Student: A tryptophan sits in a loop at this site on the bacterial chaperone DnaJ, beside helices bearing phenylalanines and leucines. What suits such a surface?

The target: MTKRSETFLSLVHSDPANPLFRFSLGQCLLQEGKAQDALIHLEKAAAAKADWMMPKILLGKCYLALGQKEPAKVVLQEALQCAVSQGHEDPEAELRVLLSQL

The starting binder: MSEESEDERYAGLTPAERRLYERLKKLYREWFKGDPDEEFDRIERAARENGQTVSEVFRELGYQFIEMFPEGDEELEEALEEVEAERQ

This is the structural model for those sequences.
Amino acid sequence: MTKRSETFLSLVHSDPANPLFRFSLGQCLLQEGKAQDALIHLEKAAAAKADWMMPKILLGKCYLALGQKEPAKVVLQEALQCAVSQGHEDPEAELRVLLSQL
Amino acid sequence: MSEESEDERYAGLTPAERRLYERLKKLYREWFKGDPDEEFDRIERAARENGQTVSEVFRELGYQFIEMFPEGDEELEEALEEVEAERQ
């Protein structure tokens, strides 16, 4: 069992509305291959702040792992806009490659 | 490194832990566009409620932040290495 997901699960229990905790738990679950379980947490994190790029990237990857290309495309395009407007060049390049493959 | 407004948040942290904390604040501000002081207060409160230490939670957050960035973050990685070396 991964200790990192257990740490963030405890934090989510203490502060369920905290978007950083939701993002961190979702990230750990996605890395464990539990995309279906990660989905709700990443959705909450991505919805909490419109200019949070990283939750949108992970939510998109989560949708792709679940075979849901259209929602993935939508949220990854939102992440690309964040990367461009905020000057995050490396995420921008990665997102453009990822989107070109959809 | 010490700043006048941060003494209570850093009480009991080693210099390596303060380096980690400072880097996490900068990354949070840049990438999450929020007030790191308010968020880190929430982290500290949740950690206390769970019986976790501040040091433990910030280490885990540091590892999570490294995984967020495609190219990594050299300063964050170095800070984590120093903190891990102190635990040994």

Tutor: Every structure and outcome here is a computed prediction, with no laboratory measurement behind it. Each step changes the parent sequence, the best design so far. Replaced residues are the binder's; the residues they touch are the target's.

Student: In binder helix 4, Q64 rests on F8, and M68 on F23 and M54. Would Q64Y with M68L hold the target more firmly?

Tutor: No, far less firmly, by prediction. Y64 adds S24 and Q27 and L68 moves to W52, but the binder shifts and its W31 leaves M53, H88 and P91. Either replacement could be responsible.

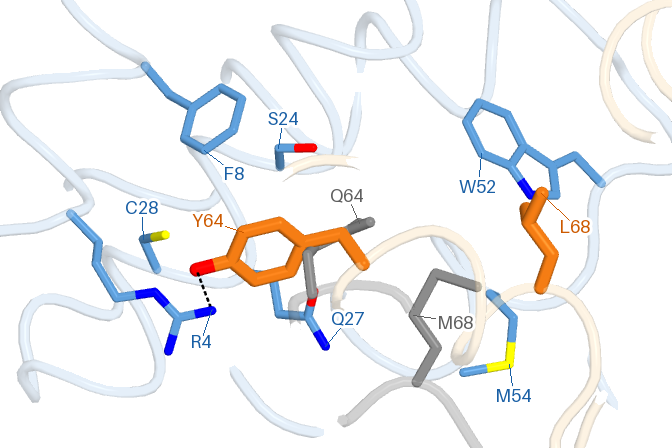
Q64Y and M68L near the target's F8, Q27 and W52, with old side chains gray, new ones orange and target residues blue. These views use one predicted model apiece and draw its polar contacts as dashes; the text counts only contacts that most of the models share.

Student: L61, in the same helix, lies against F8 and L20. Might L61W bind more poorly?

Tutor: Yes, poorer binding is expected. Tryptophan adds F21 and a hydrogen bond to S24, but its bulk probably forces the accompanying shift in pose.

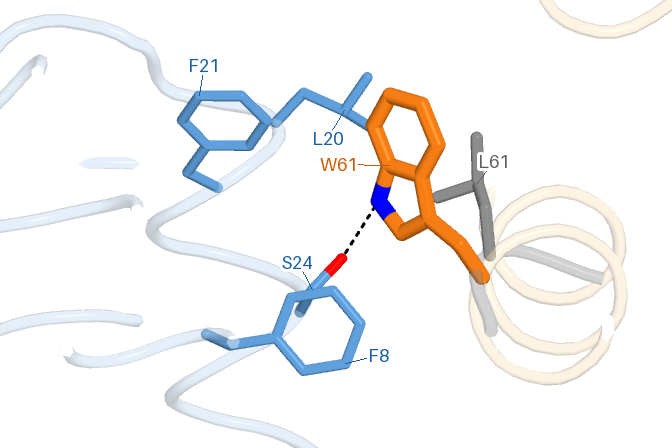
L61W with the target's F8, L20, F21 and S24.

Student: In helix 3, A46 touches F21 and A47 grazes L11. Could A46F with A47L cost some grip?

Tutor: Yes, the predicted grip loosens greatly. No reliable pose emerges, so crowding is only a guess.

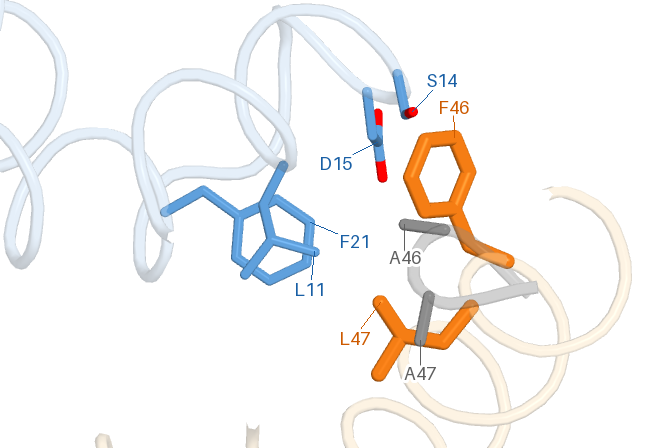
A46F and A47L, laid onto the earlier pose, near the target's L11 and F21.

Student: P70, in a loop, hardly reaches E94. Would P70Y give a firmer hold?

Tutor: No, the modelled hold is weaker. Tyrosine covers M53, H88 and P91, just the residues the binder's W31 loses, so it may merely displace an existing contact.

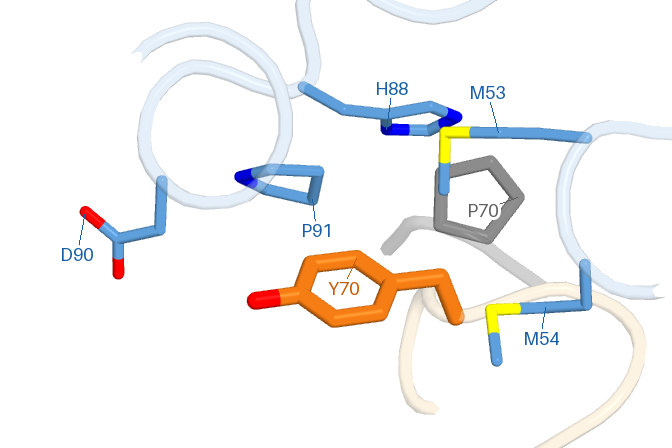
P70Y near the target's M53, H88 and P91, with the old binder laid onto the new pose.

Student: E67, in helix 4, forms a salt bridge with R4 and a hydrogen bond with Q31. Might E67R bind more poorly?

Tutor: No, it is predicted to bind better, and becomes the parent sequence. Arginine lies along F23 and Q27, and the binder shifts so its M68 hydrogen-bonds through the backbone to W52. That seating may outweigh the like charge near R4.

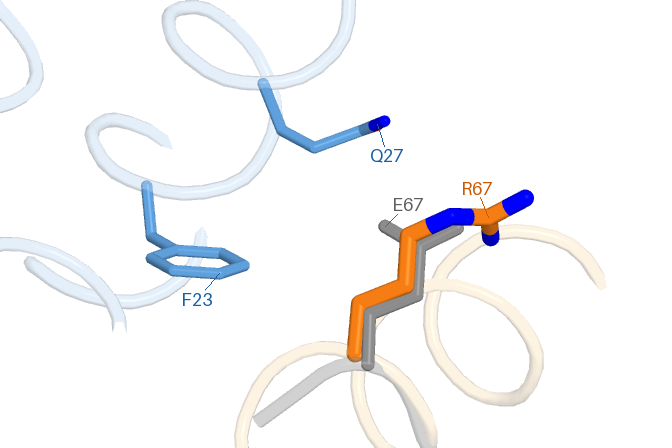
E67R by the target's F23 and Q27, with the old binder laid onto the new pose.

Student: W31, in helix 2, now rests on K49 with a backbone hydrogen bond; loop residue F69 brushes M54. Could W31Y with F69Y cost grip?

Tutor: Yes, a great deal in the prediction. Y31 touches K49 and W52, Y69 finds no steady partner, and the backbone bond to W52 goes as the binder moves. Neither replacement can be singled out.

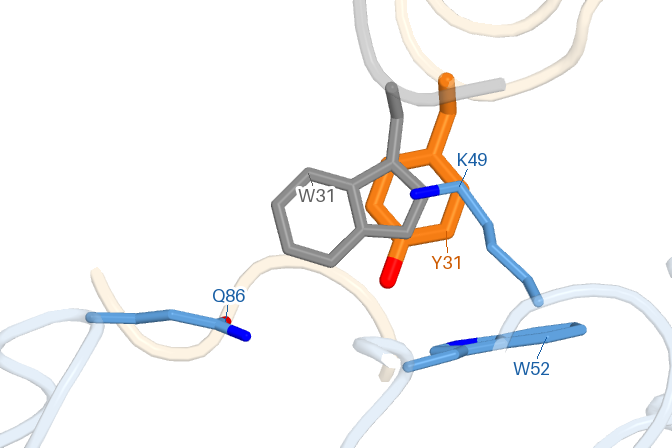
W31Y beside the target's K49 and W52.

Student: E60, in helix 4, pairs with R4 and touches F8. Would E60L, with W31V at the K49 contact, hold more firmly?

Tutor: No, the computed hold is much weaker. L60 meets R4, T7 and F8 but cannot form a salt bridge, while V31 scarcely reaches K49. Both losses may matter.

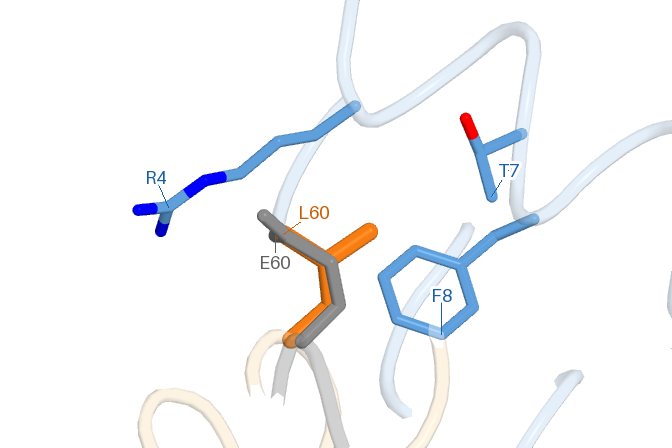
E60L with the target's R4, T7 and F8.

Student: The binder's Q52, in a loop, skims T7 and L11. Might Q52K bind more poorly?

Tutor: Yes, poorer binding is expected. Lysine settles on T7 while the binder's R67 leaves F23; the link is unclear.

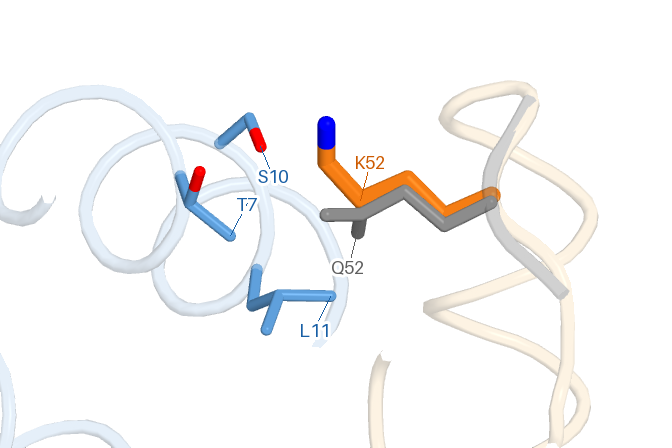
Q52K near the target's T7, S10 and L11.

Student: Loop residue E71 rests on H88 and hydrogen-bonds to it. Could E71R cost grip?

Tutor: Yes, the modelled grip loosens. Arginine has no steady contact, and the backbone bond to W52 disappears. Glutamate probably suits the histidine better.

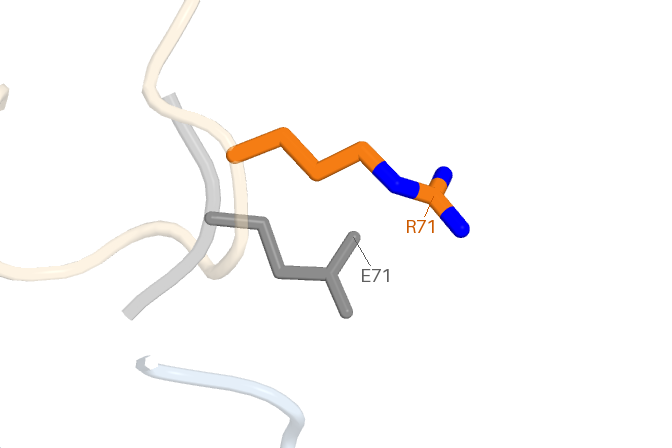
E71R, with the old binder laid onto the new pose and no target residue close enough to draw.

Student: E39, in helix 3, hydrogen-bonds to N18 and touches L20; R67 lies on F23 and Q27. Would E39I with R67H hold more firmly?

Tutor: No, less firmly, by prediction. H67 keeps both partners and hydrogen-bonds to Q27, but I39 trades N18 for F21, and the binder's E60 loses its bridge to R4. Those polar losses may explain it.

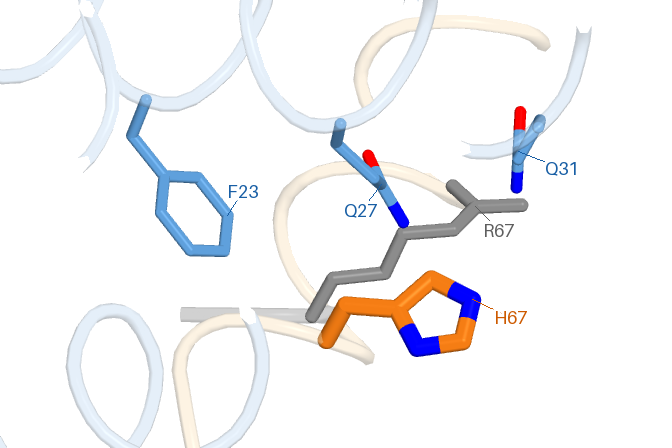
R67H with the target's F23, Q27 and Q31.

Student: P70 now sits against M53, M54 and H88. Might P70H bind more poorly?

Tutor: Yes, far poorer binding is expected. Histidine touches M53 and P91 instead, and the pose moves. Since tyrosine also fell short, compact, rigid proline may hold this loop in shape.

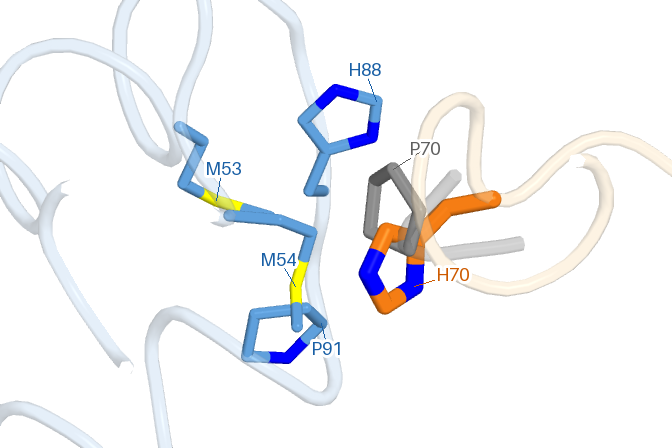
P70H among the target's M53, M54, H88 and P91.

Student: F65, in helix 4, contacts L20, and F69 brushes M54. Could F65Y with F69R cost grip?

Tutor: Yes, the predicted grip loosens sharply. Y65 stays on L20, R69 has no steady partner, and the binder's F32 leaves W52. Added polarity may disturb this greasy cluster, through either replacement.

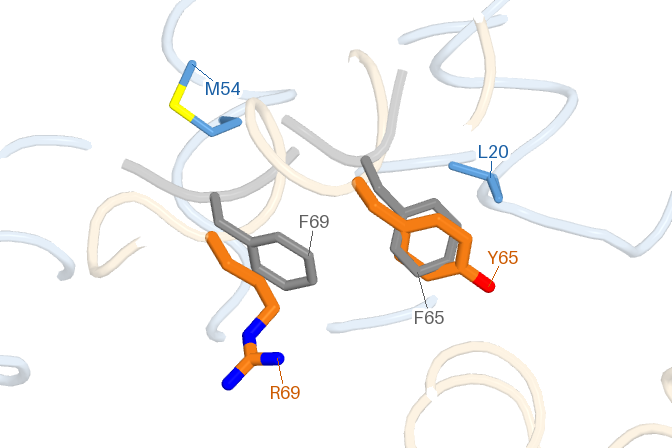
F65Y and F69R near the target's L20 and M54.

Student: A47 still only grazes L11. Would A47F alone hold more firmly?

Tutor: No, much less firmly in the model, although the ring reaches T7 and F8. Both variants enlarging this alanine fare badly, which suggests little room.

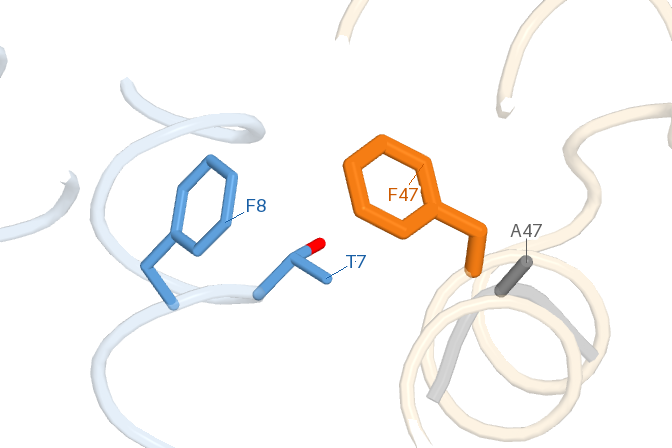
A47F by the target's T7 and F8, with the old binder laid onto the new pose.

Student: M68 touches L20, F23 and W52, and keeps its backbone bond to W52. Might M68A bind more poorly?

Tutor: No, better binding is predicted, making this the parent sequence. Alanine retains F23, W52 and the bond, while the binder's Y28 gains a hydrogen bond to N18. A small side chain may let the helix settle more easily.

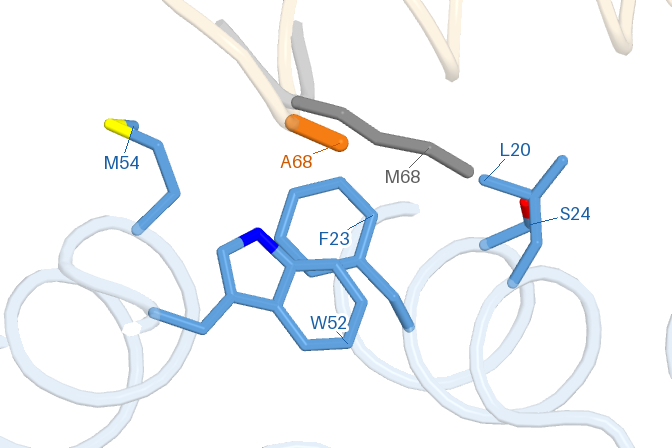
M68A with the target's L20, F23 and W52.

Student: Q64 now lies on F8, S24 and Q27, hydrogen-bonding to the last. Could Q64E cost grip?

Tutor: Yes, the computed grip loosens greatly. Glutamate forms a salt bridge with R4 and a hydrogen bond with S24, though the binder's F32 leaves L20. These contacts hardly explain so large a drop.

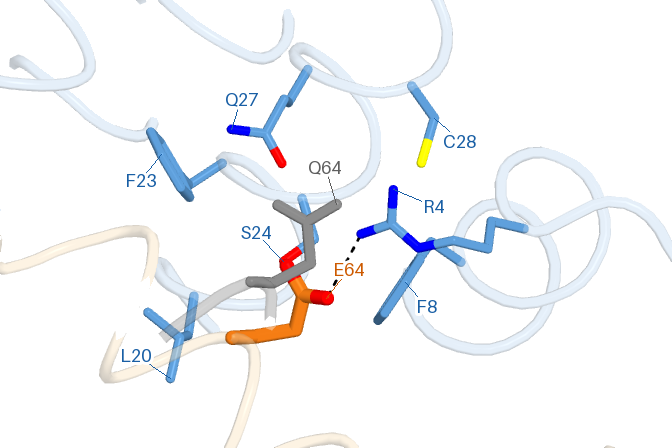
Q64E near the target's R4, F8, S24 and Q27.

Student: W31 rests on K49, and Q64 on F8, S24 and Q27. Would W31Y and Q64E together hold more firmly?

Tutor: Yes, more firmly by prediction, and both enter the parent sequence. Y31 makes a backbone hydrogen bond to K49, and E64 again engages R4 and S24. Tyrosine is the only difference from the previous step, so it may help the binder accommodate E64. It is never tried alone.

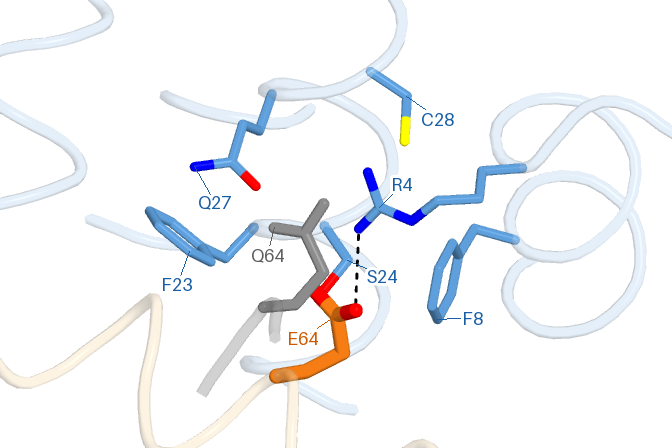
Q64E with the target's R4, F8, F23 and S24.

Student: The binder's Q52 still skims T7 and L11. Might Q52K bind more poorly in this parent?

Tutor: No, predicted binding is similar, and the parent stays. Lysine only grazes T7, and offers no benefit in either background.

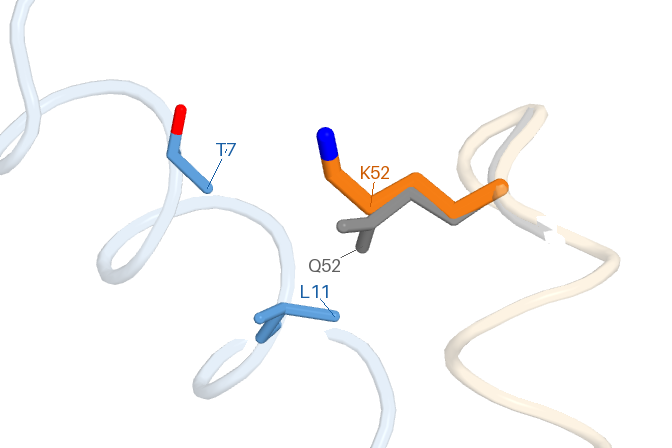
Q52K beside the target's T7 and L11.

Student: E30, in helix 2, has no steady contact, and L61 lies on L20 and F21. Could E30K with L61I cost grip?

Tutor: Yes, the modelled grip loosens. K30 stays unengaged and I61 keeps both partners, but the binder's F32 leaves L20. Isoleucine's branching or the charge reversal could be responsible.

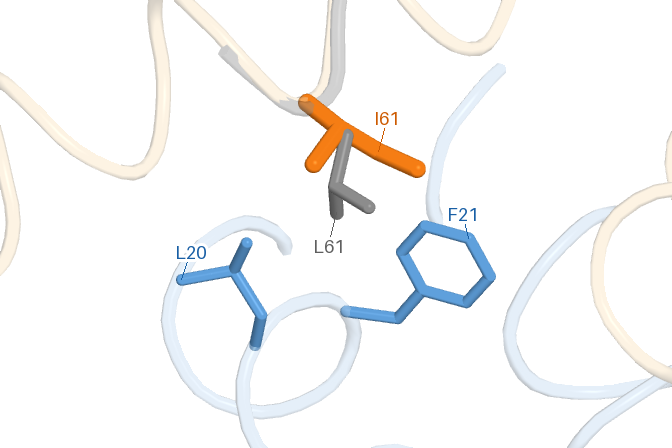
L61I against the target's L20 and F21.

Student: Which design comes out best?

Tutor: The one carrying W31Y, Q64E, E67R and M68A, with a confidently modelled interface and far better predicted binding than the start.

Its sequence: MSEESEDERYAGLTPAERRLYERLKKLYREYFKGDPDEEFDRIERAARENGQTVSEVFRELGYEFIRAFPEGDEELEEALEEVEAERQ

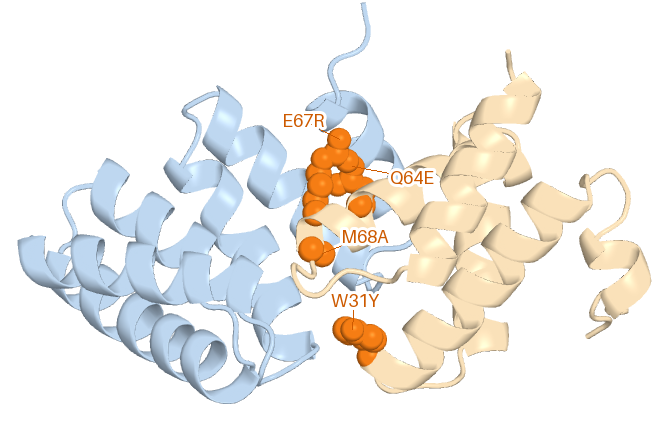
The final complex, target pale blue and binder pale orange, with side chains that differ from the start as orange spheres.

Student: So what does this target want?

Tutor: The predictions favor nonpolar cover for the target's L20, F21, F23 and W52, supplied by the binder's F32, I43, L61, F65, A68 and F69. Size matters: leucine at 61, alanine at 47 and 68, and proline at 70 against the target's M53, M54 and H88.

Around that core they favor polar partners: the binder's Y28 and E39 hydrogen-bonding to N18, R42 pairing with D15, and backbone bonds from Y31 to K49 and A68 to W52. Glutamate at 64 suits the target's R4 and S24, but helps only alongside Y31. Arginine beats glutamate at 67, although its final contacts do not show why.

They disfavor bulky rings at binder positions 47, 61 and 70, and arginine at 71. An added contact is a poor guide by itself, since several variants gain one and still bind worse in the model.